# Side-chain swaps in a minibinder against a HicA family toxin

The target is a type II toxin-antitoxin system HicA family toxin from a Planctomycetota bacterium, possibly a single domain of it: MNRRDKLLQKMRNSPTGVRFTEVVSLLHHEGFVLFNRRGSHCTFHRADGRTLTIVRPHGSRNTCHPADIRKLLEALER

The starting design is a 93-residue minibinder: MSLPRRIFNQFLRRIAKAKTKKDFLNVADGFVLFTVSGKFEPDEKDYKEVKKALSKGAKRVGFDKEDLDDLIDFLREVFSPEGRERRLKALAQ

In silico complex, binder last:
């Protein structure tokens, strides 16, 4: 199973355990670029006009909120 | 020196100074965001320097080897011609 499929499976099965770097890695692989950053809010754009905002975790937490993971999965499902 | 080059150099210094896993991860997250912004176009020398700094810092703070390997693989793709082409396509929308 390739890295993309492993990350997607992790996001579906364990959305509370997904690291921010894993999110950025998948988004980059899917053709998103970081368009804008305002504080912890990172907005990504893809050439087809799709957009997605993910909140960078702070403090001792290094995982994204599961709501952001759900938004990511929905954005990848045309 | 350009602003993106100054920011890149600052990340290298912050990686070298990180004393805990938490500090190392915070710096690494910021650097990952910087590399996917398209504002900095690294070359092979930059990749080698970043790989060395991250590997040394990860060992120093006991950062997970699998997570480090994933990060290095990601950066290799980002710094590759294919990764550059992907970013250029996305920015040209």
């Amino acid at each position: 199973m390739n890295r993309r499929d492993k990350l997607l499976q992790k996001m579906r099965n364990s959305p509370t355990g997904v690291r921010f770097t894993e999110v950025v890695s998948l988004l980059h692989h899917e053709g998103f670029v970081l368009f804008n950053r305002r504080g912890s809010h990172c907005t990504f754009h893809r050439a087809d006009g799709r957009t997605l905002t993910i909140v960078r975790p702070h403090g001792s937490r290094n995982t994204c909120h599961p709501a952001d993971i759900r938004k990511l999965l929905e954005a990848l499902e045309r | 020196m350009s602003l993106p080059r100054r920011i890149f150099n600052q990340f290298l210094r912050r990686i070298a100074k990180a004393k805990t896993k938490k500090d190392f991860l915070n710096v690494a997250d910021g650097f990952v965001l910087f590399t996917v912004s398209g504002k900095f176009e690294p070359d092979e020398k930059d990749y080698k320097e970043v790989k060395k700094a991250l590997s040394k810092g990860a060992k120093r703070v006991g950062f997970d080897k699998e997570d480090l390997d994933d990060l290095i693989d990601f950066l290799r793709e980002v710094f590759s011609p294919e990764g550059r082409e992907r970013r250029l396509k996305a920015l040209a929308q």

The site spans a helical surface of the target carrying Phe20, Val24 and His28, strand residues including Val33, Leu34 and Cys42, and polar loop residues such as Arg19, Arg56 and Asn62. The binder meets it mainly with helices 2, 4 and 5.

All structures and effects on binding described here are computed predictions, not laboratory measurements. Each candidate makes one or two swaps in the running best, which at first is the starting design.

## Leu25Asp

Leu25Asp, in binder helix 2, is predicted to be harmless but no improvement. Leucine rests against target Asn62. Aspartate keeps that contact, adds a hydrogen bond to it and forms a salt bridge with target Arg19, which binder Phe63 now also touches. The cost of stripping water from the charges may offset these gains. The swap is not kept.

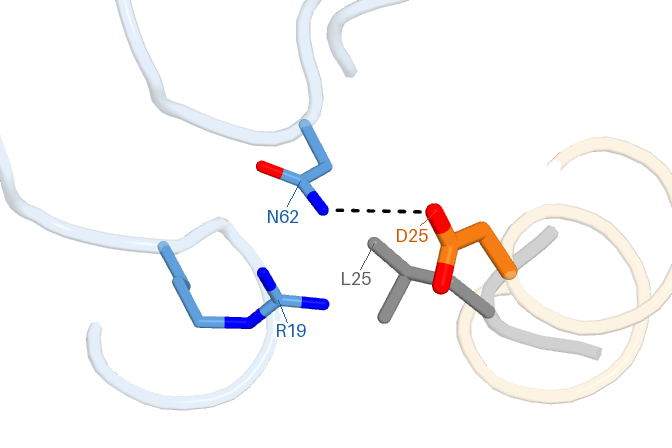
Leu25Asp near target Arg19 and Asn62, with the old side chain gray, the new one orange and target residues blue. Each close-up shows one of several predicted models, with close polar atoms joined by dashes; the text follows the consensus of the predictions, so the two can differ.

## Leu25His and Val32Asn

Together, Leu25His and Val32Asn are expected to reduce affinity. The original helix 2 residues touch target Asn62 and Val24, respectively, whereas this candidate cannot be placed reliably on the target. A polar amide facing the target's valine is a plausible liability, but neither swap is isolated.

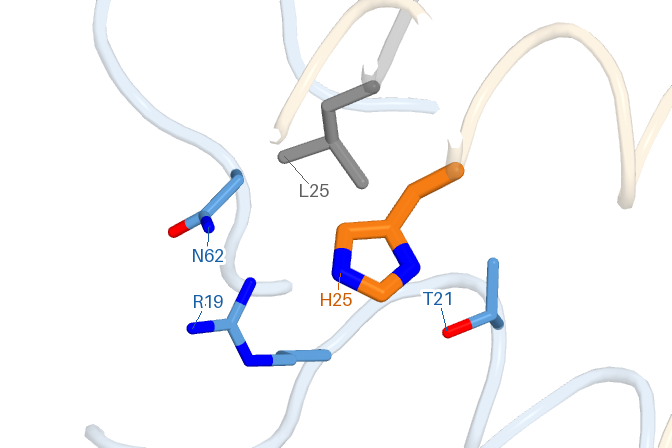
Leu25His, laid onto the earlier design's pose, near target Arg19, Thr21 and Asn62.

## Lys22Leu and Asp70Tyr

The pairing of Lys22Leu with Asp70Tyr is predicted to be harmful. Binder Lys22, in helix 2, lies against target Ser60, while binder Asp70, in helix 4, sits near the like charge of target Glu22. Tyrosine would remove that repulsion, yet no dependable binding arrangement emerges. Either swap could be responsible.

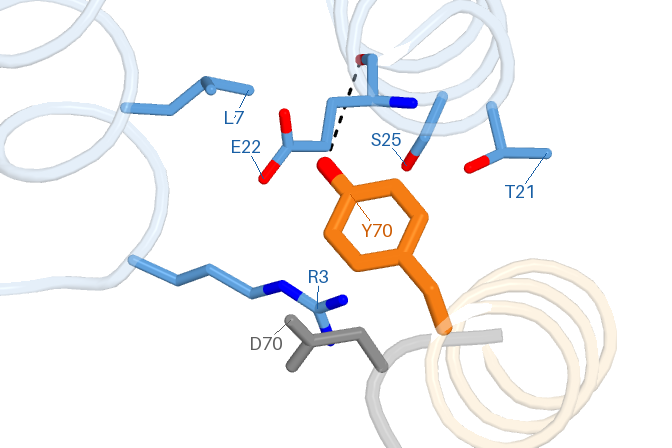
Asp70Tyr among target Arg3, Leu7, Thr21, Glu22 and Ser25.

## Ala90Leu

Ala90Leu, in helix 5, leaves predicted affinity about the same. Both side chains contact target Val33, but with leucine the binder shifts. Its Asp70 reaches target Arg3, while its Asp67 and Gln93 stop resting against target Arg19 and Ala47. The extra bulk appears merely to trade contacts, and alanine stays.

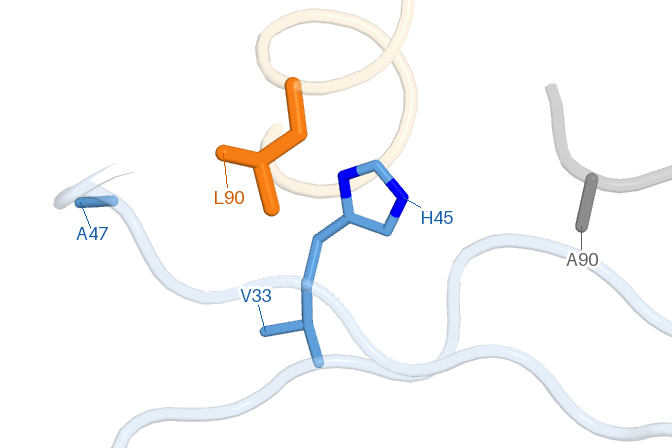
Ala90Leu, with the old binder laid onto the new pose, near target Val33, His45 and Ala47.

## Phe74Tyr

Phe74Tyr is predicted to be harmless, with no gain. Phenylalanine on helix 4 lies against target Ser25 and His28. Tyrosine adds only a hydroxyl, yet the binder docks differently and the ring meets target Val24 instead. Similar outcomes can thus conceal different geometries.

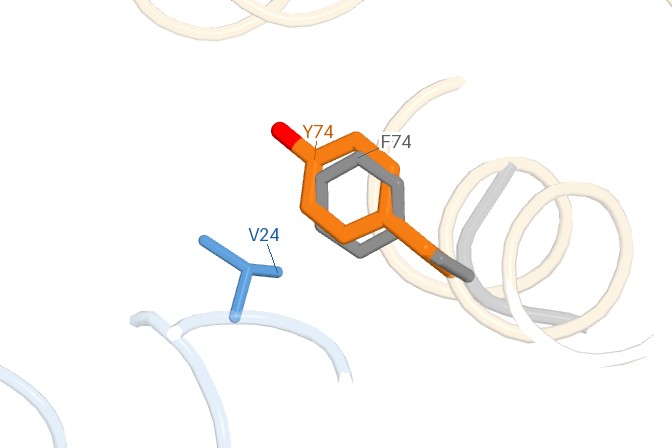
Phe74Tyr, with the old binder laid onto the new pose, beside target Val24.

## Lys89Arg

No appreciable change in affinity is expected from Lys89Arg. The helix 5 lysine only grazes target Ala47, and arginine finds no lasting partner, although binder Leu33 gains contact with target Arg37. The result fits a charge-preserving swap at the margin of the interface.

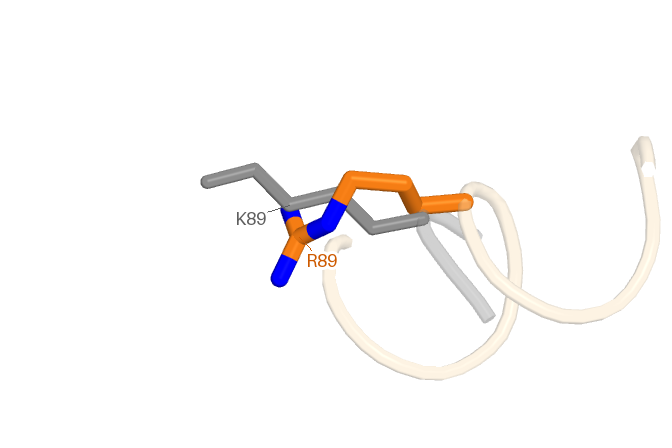
Lys89Arg, with no target residue close enough to be drawn.

## Arg86Asp

Arg86Asp is predicted to be harmless, though with some doubt. Arginine on helix 5 rests against target Gly31. Once the charge is reversed, the binder's placement becomes uncertain, so this is weak evidence that the position accepts an acid. Arginine is retained.

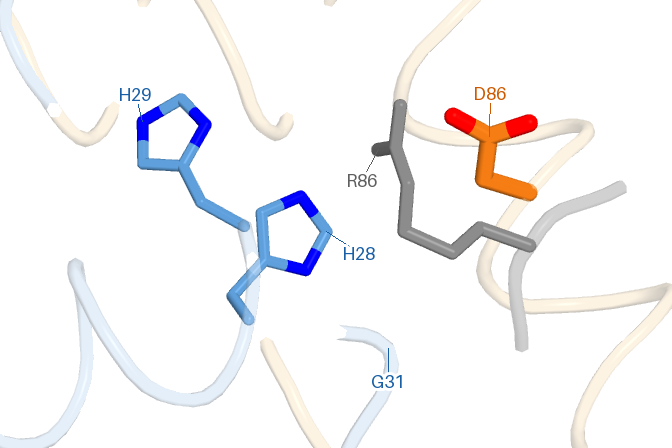
Arg86Asp near target His28, His29 and Gly31.

## Asp29Trp

Asp29Trp is expected to reduce affinity. The helix 2 aspartate contacts target Phe20, which might seem a natural partner for an aromatic ring. With tryptophan, however, the binder has no well-defined position, perhaps because the large indole does not fit between the two surfaces.

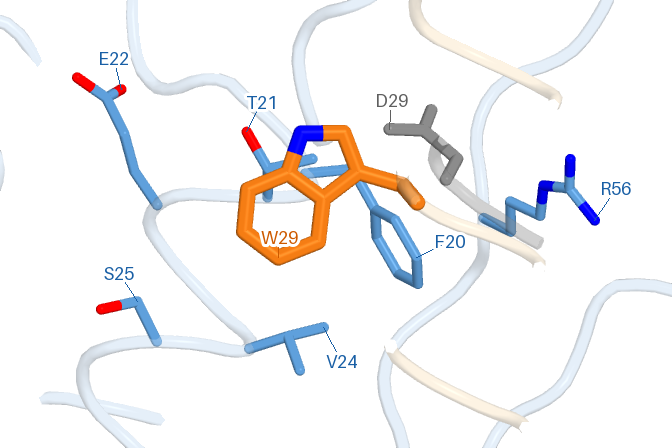
Asp29Trp, laid onto the earlier design's pose, near target residues including Phe20, Val24 and Arg56.

## Val36Phe

The predicted effect of Val36Phe is neutral. Valine on helix 2 touches target Val24 and His28, and its backbone hydrogen-bonds to that of target Leu34. Phenylalanine contacts target Val24, Leu34 and Phe44 but loses the backbone bond.

The binder also shifts. Its Leu25 and Leu33 gain contact with target Arg19 and Arg56, and its Asp67 forms a salt bridge with target Arg3. Meanwhile, its Asn26 loses hydrogen bonding to target Arg56 and its Val32 leaves target Val24. Gains and losses seem to cancel, and the starting design remains the running best.

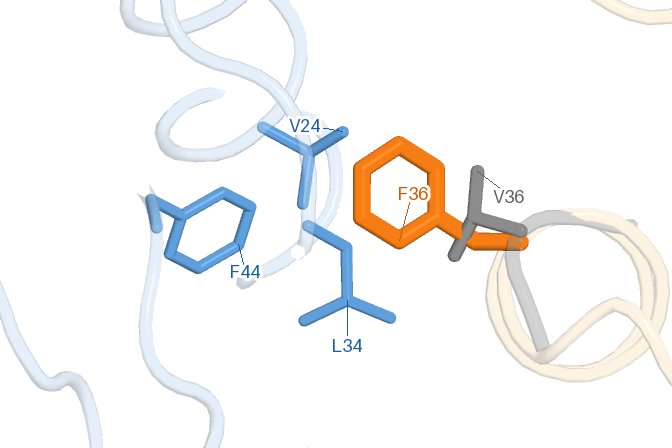
Val36Phe, with the old binder laid onto the new pose, near target Val24, Leu34 and Phe44.

## Asp67Gln

Asp67Gln, in helix 4, is expected to enhance affinity greatly. Aspartate forms a salt bridge with target Arg19. Glutamine gives up the charge pairing but still lies against that arginine, and it hydrogen-bonds to target Asn62. Elsewhere, binder Ser37 meets target Leu34 and binder Arg87 hydrogen-bonds to target His28. The longer, neutral side chain may let the whole interface settle better. This candidate becomes the running best.

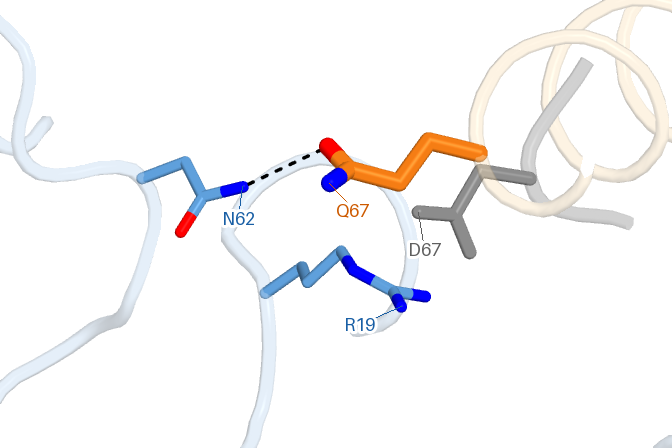
Asp67Gln with target Arg19 and Asn62.

## Val32Ala

Val32Ala is predicted to be very harmful. Valine on helix 2 sits against target Val24, whereas alanine only brushes that residue and target Thr21. The position probably needs enough nonpolar bulk to reach across, a reading also consistent with the earlier candidate containing Val32Asn.

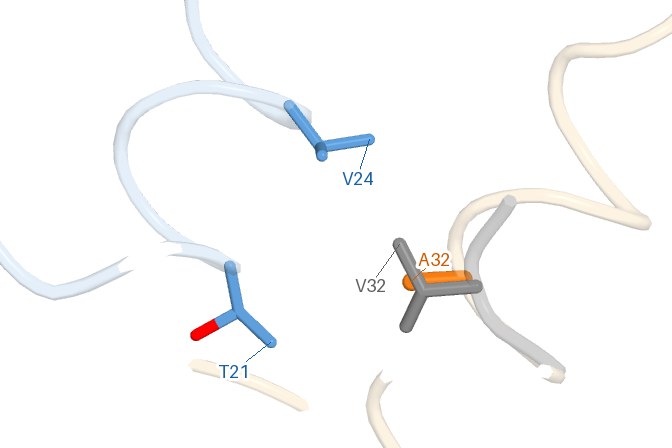
Val32Ala opposite target Thr21 and Val24.

## Lys22Asn

Lys22Asn is expected to reduce affinity sharply. In the running best, the lysine lies along target loop residues Gly59 and Ser60, and the shorter asparagine reaches only the serine. Lysine's length or positive charge may matter, although this small change in contacts hardly explains so large an effect.

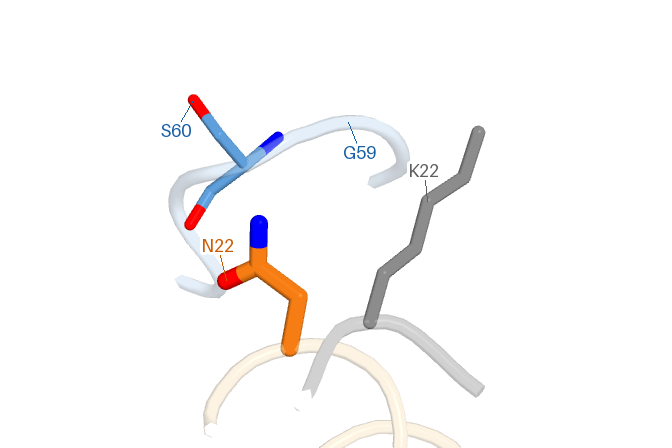
Lys22Asn beside target Gly59 and Ser60.

## Gly30Asp and Glu77Asp

Combining Gly30Asp with Glu77Asp is predicted to be helpful. Glycine on helix 2 scarcely reaches target Arg56, but aspartate forms salt bridges with both Arg37 and Arg56 of the target. On helix 4, the shortened acid at position 77 keeps its hydrogen bond to target His28. Binder Arg86 gains a hydrogen bond to that histidine's backbone, while binder Gln93 loses contact with target Ala47.

An acid facing paired arginines is an appealing explanation, but neither swap is tested alone. Both enter the running best.

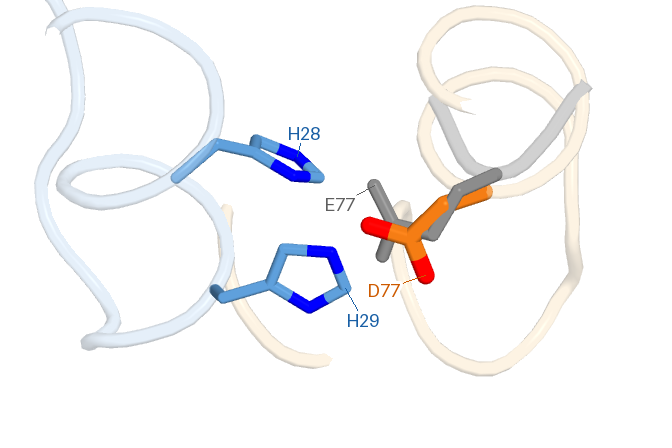
Glu77Asp near target His28 and His29.

## Leu25Asp in a new background

Applied to the updated running best, Leu25Asp is again predicted to be harmless without helping. Leucine contacts target Asn62, which aspartate now only skims, and the earlier salt bridge does not appear. Binder Ala90 gains contact with target Arg46. Position 25 seems to accept either residue, and leucine stays.

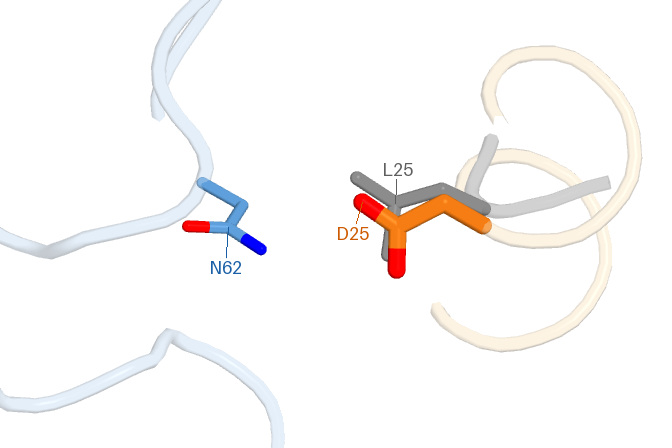
Leu25Asp beside target Asn62.

## Lys22Leu and Leu33Glu

The candidate with Lys22Leu and Leu33Glu is expected to lose much of its affinity. Beforehand, binder Lys22 touches target Gly59, and binder Leu33 nestles among target Phe20, Leu34, Arg37 and Cys42. Afterward, no reliable placement is found. Burying a carboxylate in that largely nonpolar patch is probably costly, even beside an arginine, but position 22 is also sensitive, so the blame cannot be divided.

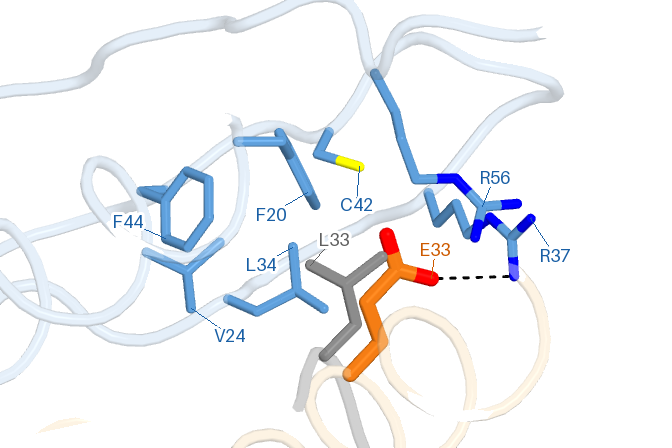
Leu33Glu among target residues including Phe20, Leu34, Arg37 and Cys42.

## Gln93Ser

Gln93Ser, at the binder's C-terminus, is expected to enhance affinity. Glutamine has no persistent partner in the running best, whereas serine settles against target Ala47. Binder Ala90 gains contact with target Arg46, while binder Asp73 stops resting against target Arg3. A smaller terminal residue may fit more easily against this edge of the target. The swap is carried forward.

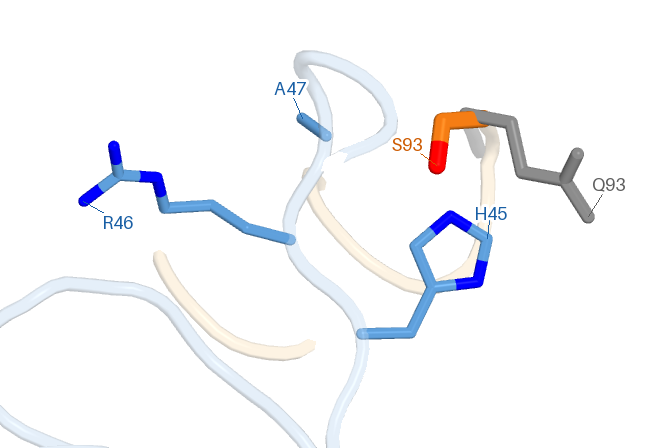
Gln93Ser near target His45, Arg46 and Ala47.

## Ala90Ile

Ala90Ile is predicted to be strongly harmful. Alanine touches target Val33 and Arg46, and isoleucine extends this to target Ala47. However, binder Phe74 and Arg86 lose their packing against target His28 and Gly31. Leucine was tolerated here in the starting design, so size alone is an incomplete explanation. Isoleucine's branching near the backbone may fit poorly, or the interface may now leave less room.

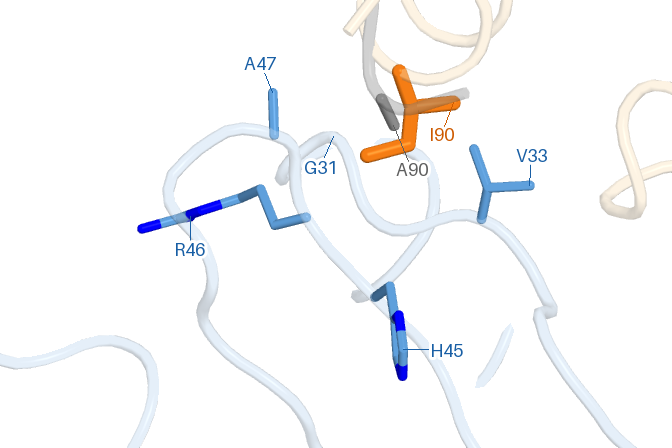
Ala90Ile near target residues including Val33, Arg46 and Ala47.

## Arg84Val

Arg84Val, in helix 5, is expected to reduce affinity greatly. Neither side chain holds a contact with the target, so direct interactions do not explain the result. Nearby binder Arg86 exchanges its hydrogen bond to the backbone of target His28 for other contacts with that histidine and leaves target His29. Binder Val36 also loses target His28. Valine, a poor helix former, may disturb how helix 5 is presented. The swap is dropped.

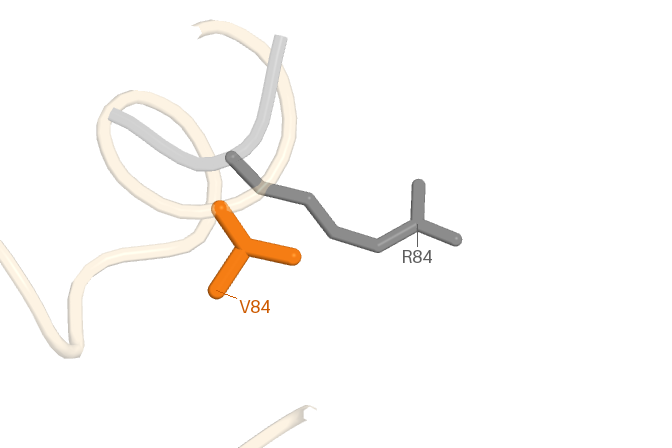
Arg84Val, with no target residue near enough to be drawn.

## Thr35Ala and Val78Ala

Thr35Ala and Val78Ala are jointly predicted to be helpful. Position 35, in helix 2, has no stable target contact before or after. At position 78, in helix 4, valine's contact with target His28 dwindles to a light touch, while binder Asn26 gains a hydrogen bond to target Arg56 and binder Phe74 loses target Val24. Alanine favors helices more than threonine or valine does and may steady the binder, though the individual contributions are unknown. Both swaps are kept.

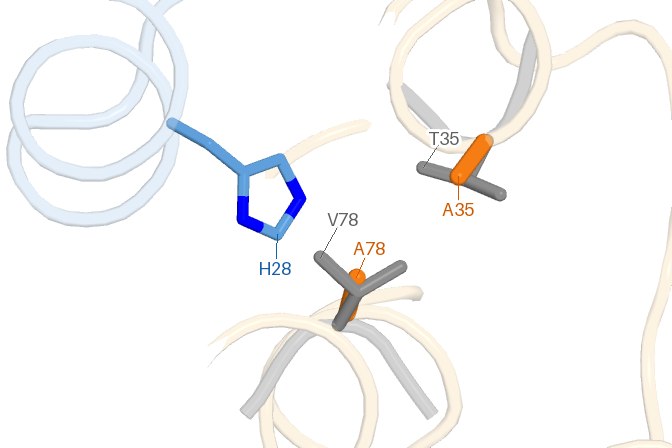
Val78Ala and Thr35Ala, with target His28.

## The final design

The overall best carries Gly30Asp, Thr35Ala, Asp67Gln, Glu77Asp, Val78Ala and Gln93Ser. It is predicted to bind far better than the starting design, and its interface is modelled with confidence.

Its sequence is: MSLPRRIFNQFLRRIAKAKTKKDFLNVADDFVLFAVSGKFEPDEKDYKEVKKALSKGAKRVGFDKEQLDDLIDFLRDAFSPEGRERRLKALAS

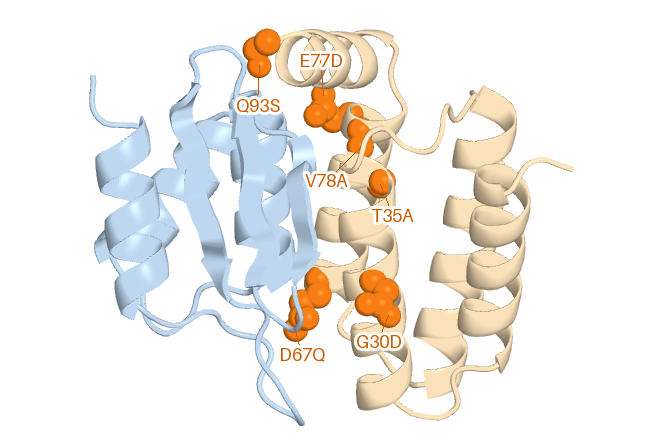
The final complex, with the target pale blue, the binder pale orange and side chains that differ from the start as orange spheres.

## What this target wants from a binder

The predictions favor a nonpolar center on helix 2. Binder Val32 meets target Val24, binder Leu33 covers the patch around target Phe20, Leu34 and Cys42, and binder Val36 bonds backbone to backbone with target Leu34. Polar residues flank this center: binder Lys22 reaches target Gly59, binder Asn26 hydrogen-bonds to target Arg56, and binder Asp30 pairs with target Arg37 and Arg56.

On helix 4, neutral glutamine at position 67 gives the clearest single predicted gain, although in the final complex it retains only its contact with target Arg19. The binder's aromatic Phe74, acidic Asp77 and basic Arg86 and Arg87 surround target His28. At the C-terminal end, small residues are favored, with binder Ala90 against target Val33 and binder Ser93 against target Ala47.

The predictions argue against alanine at binder position 32, asparagine at 22, tryptophan at 29, isoleucine at 90 and valine at 84. An acid at 33 is also suspect, though it is tested only in a pair. An added local contact is not enough to raise predicted affinity, so each swap is best judged by what happens across the whole interface.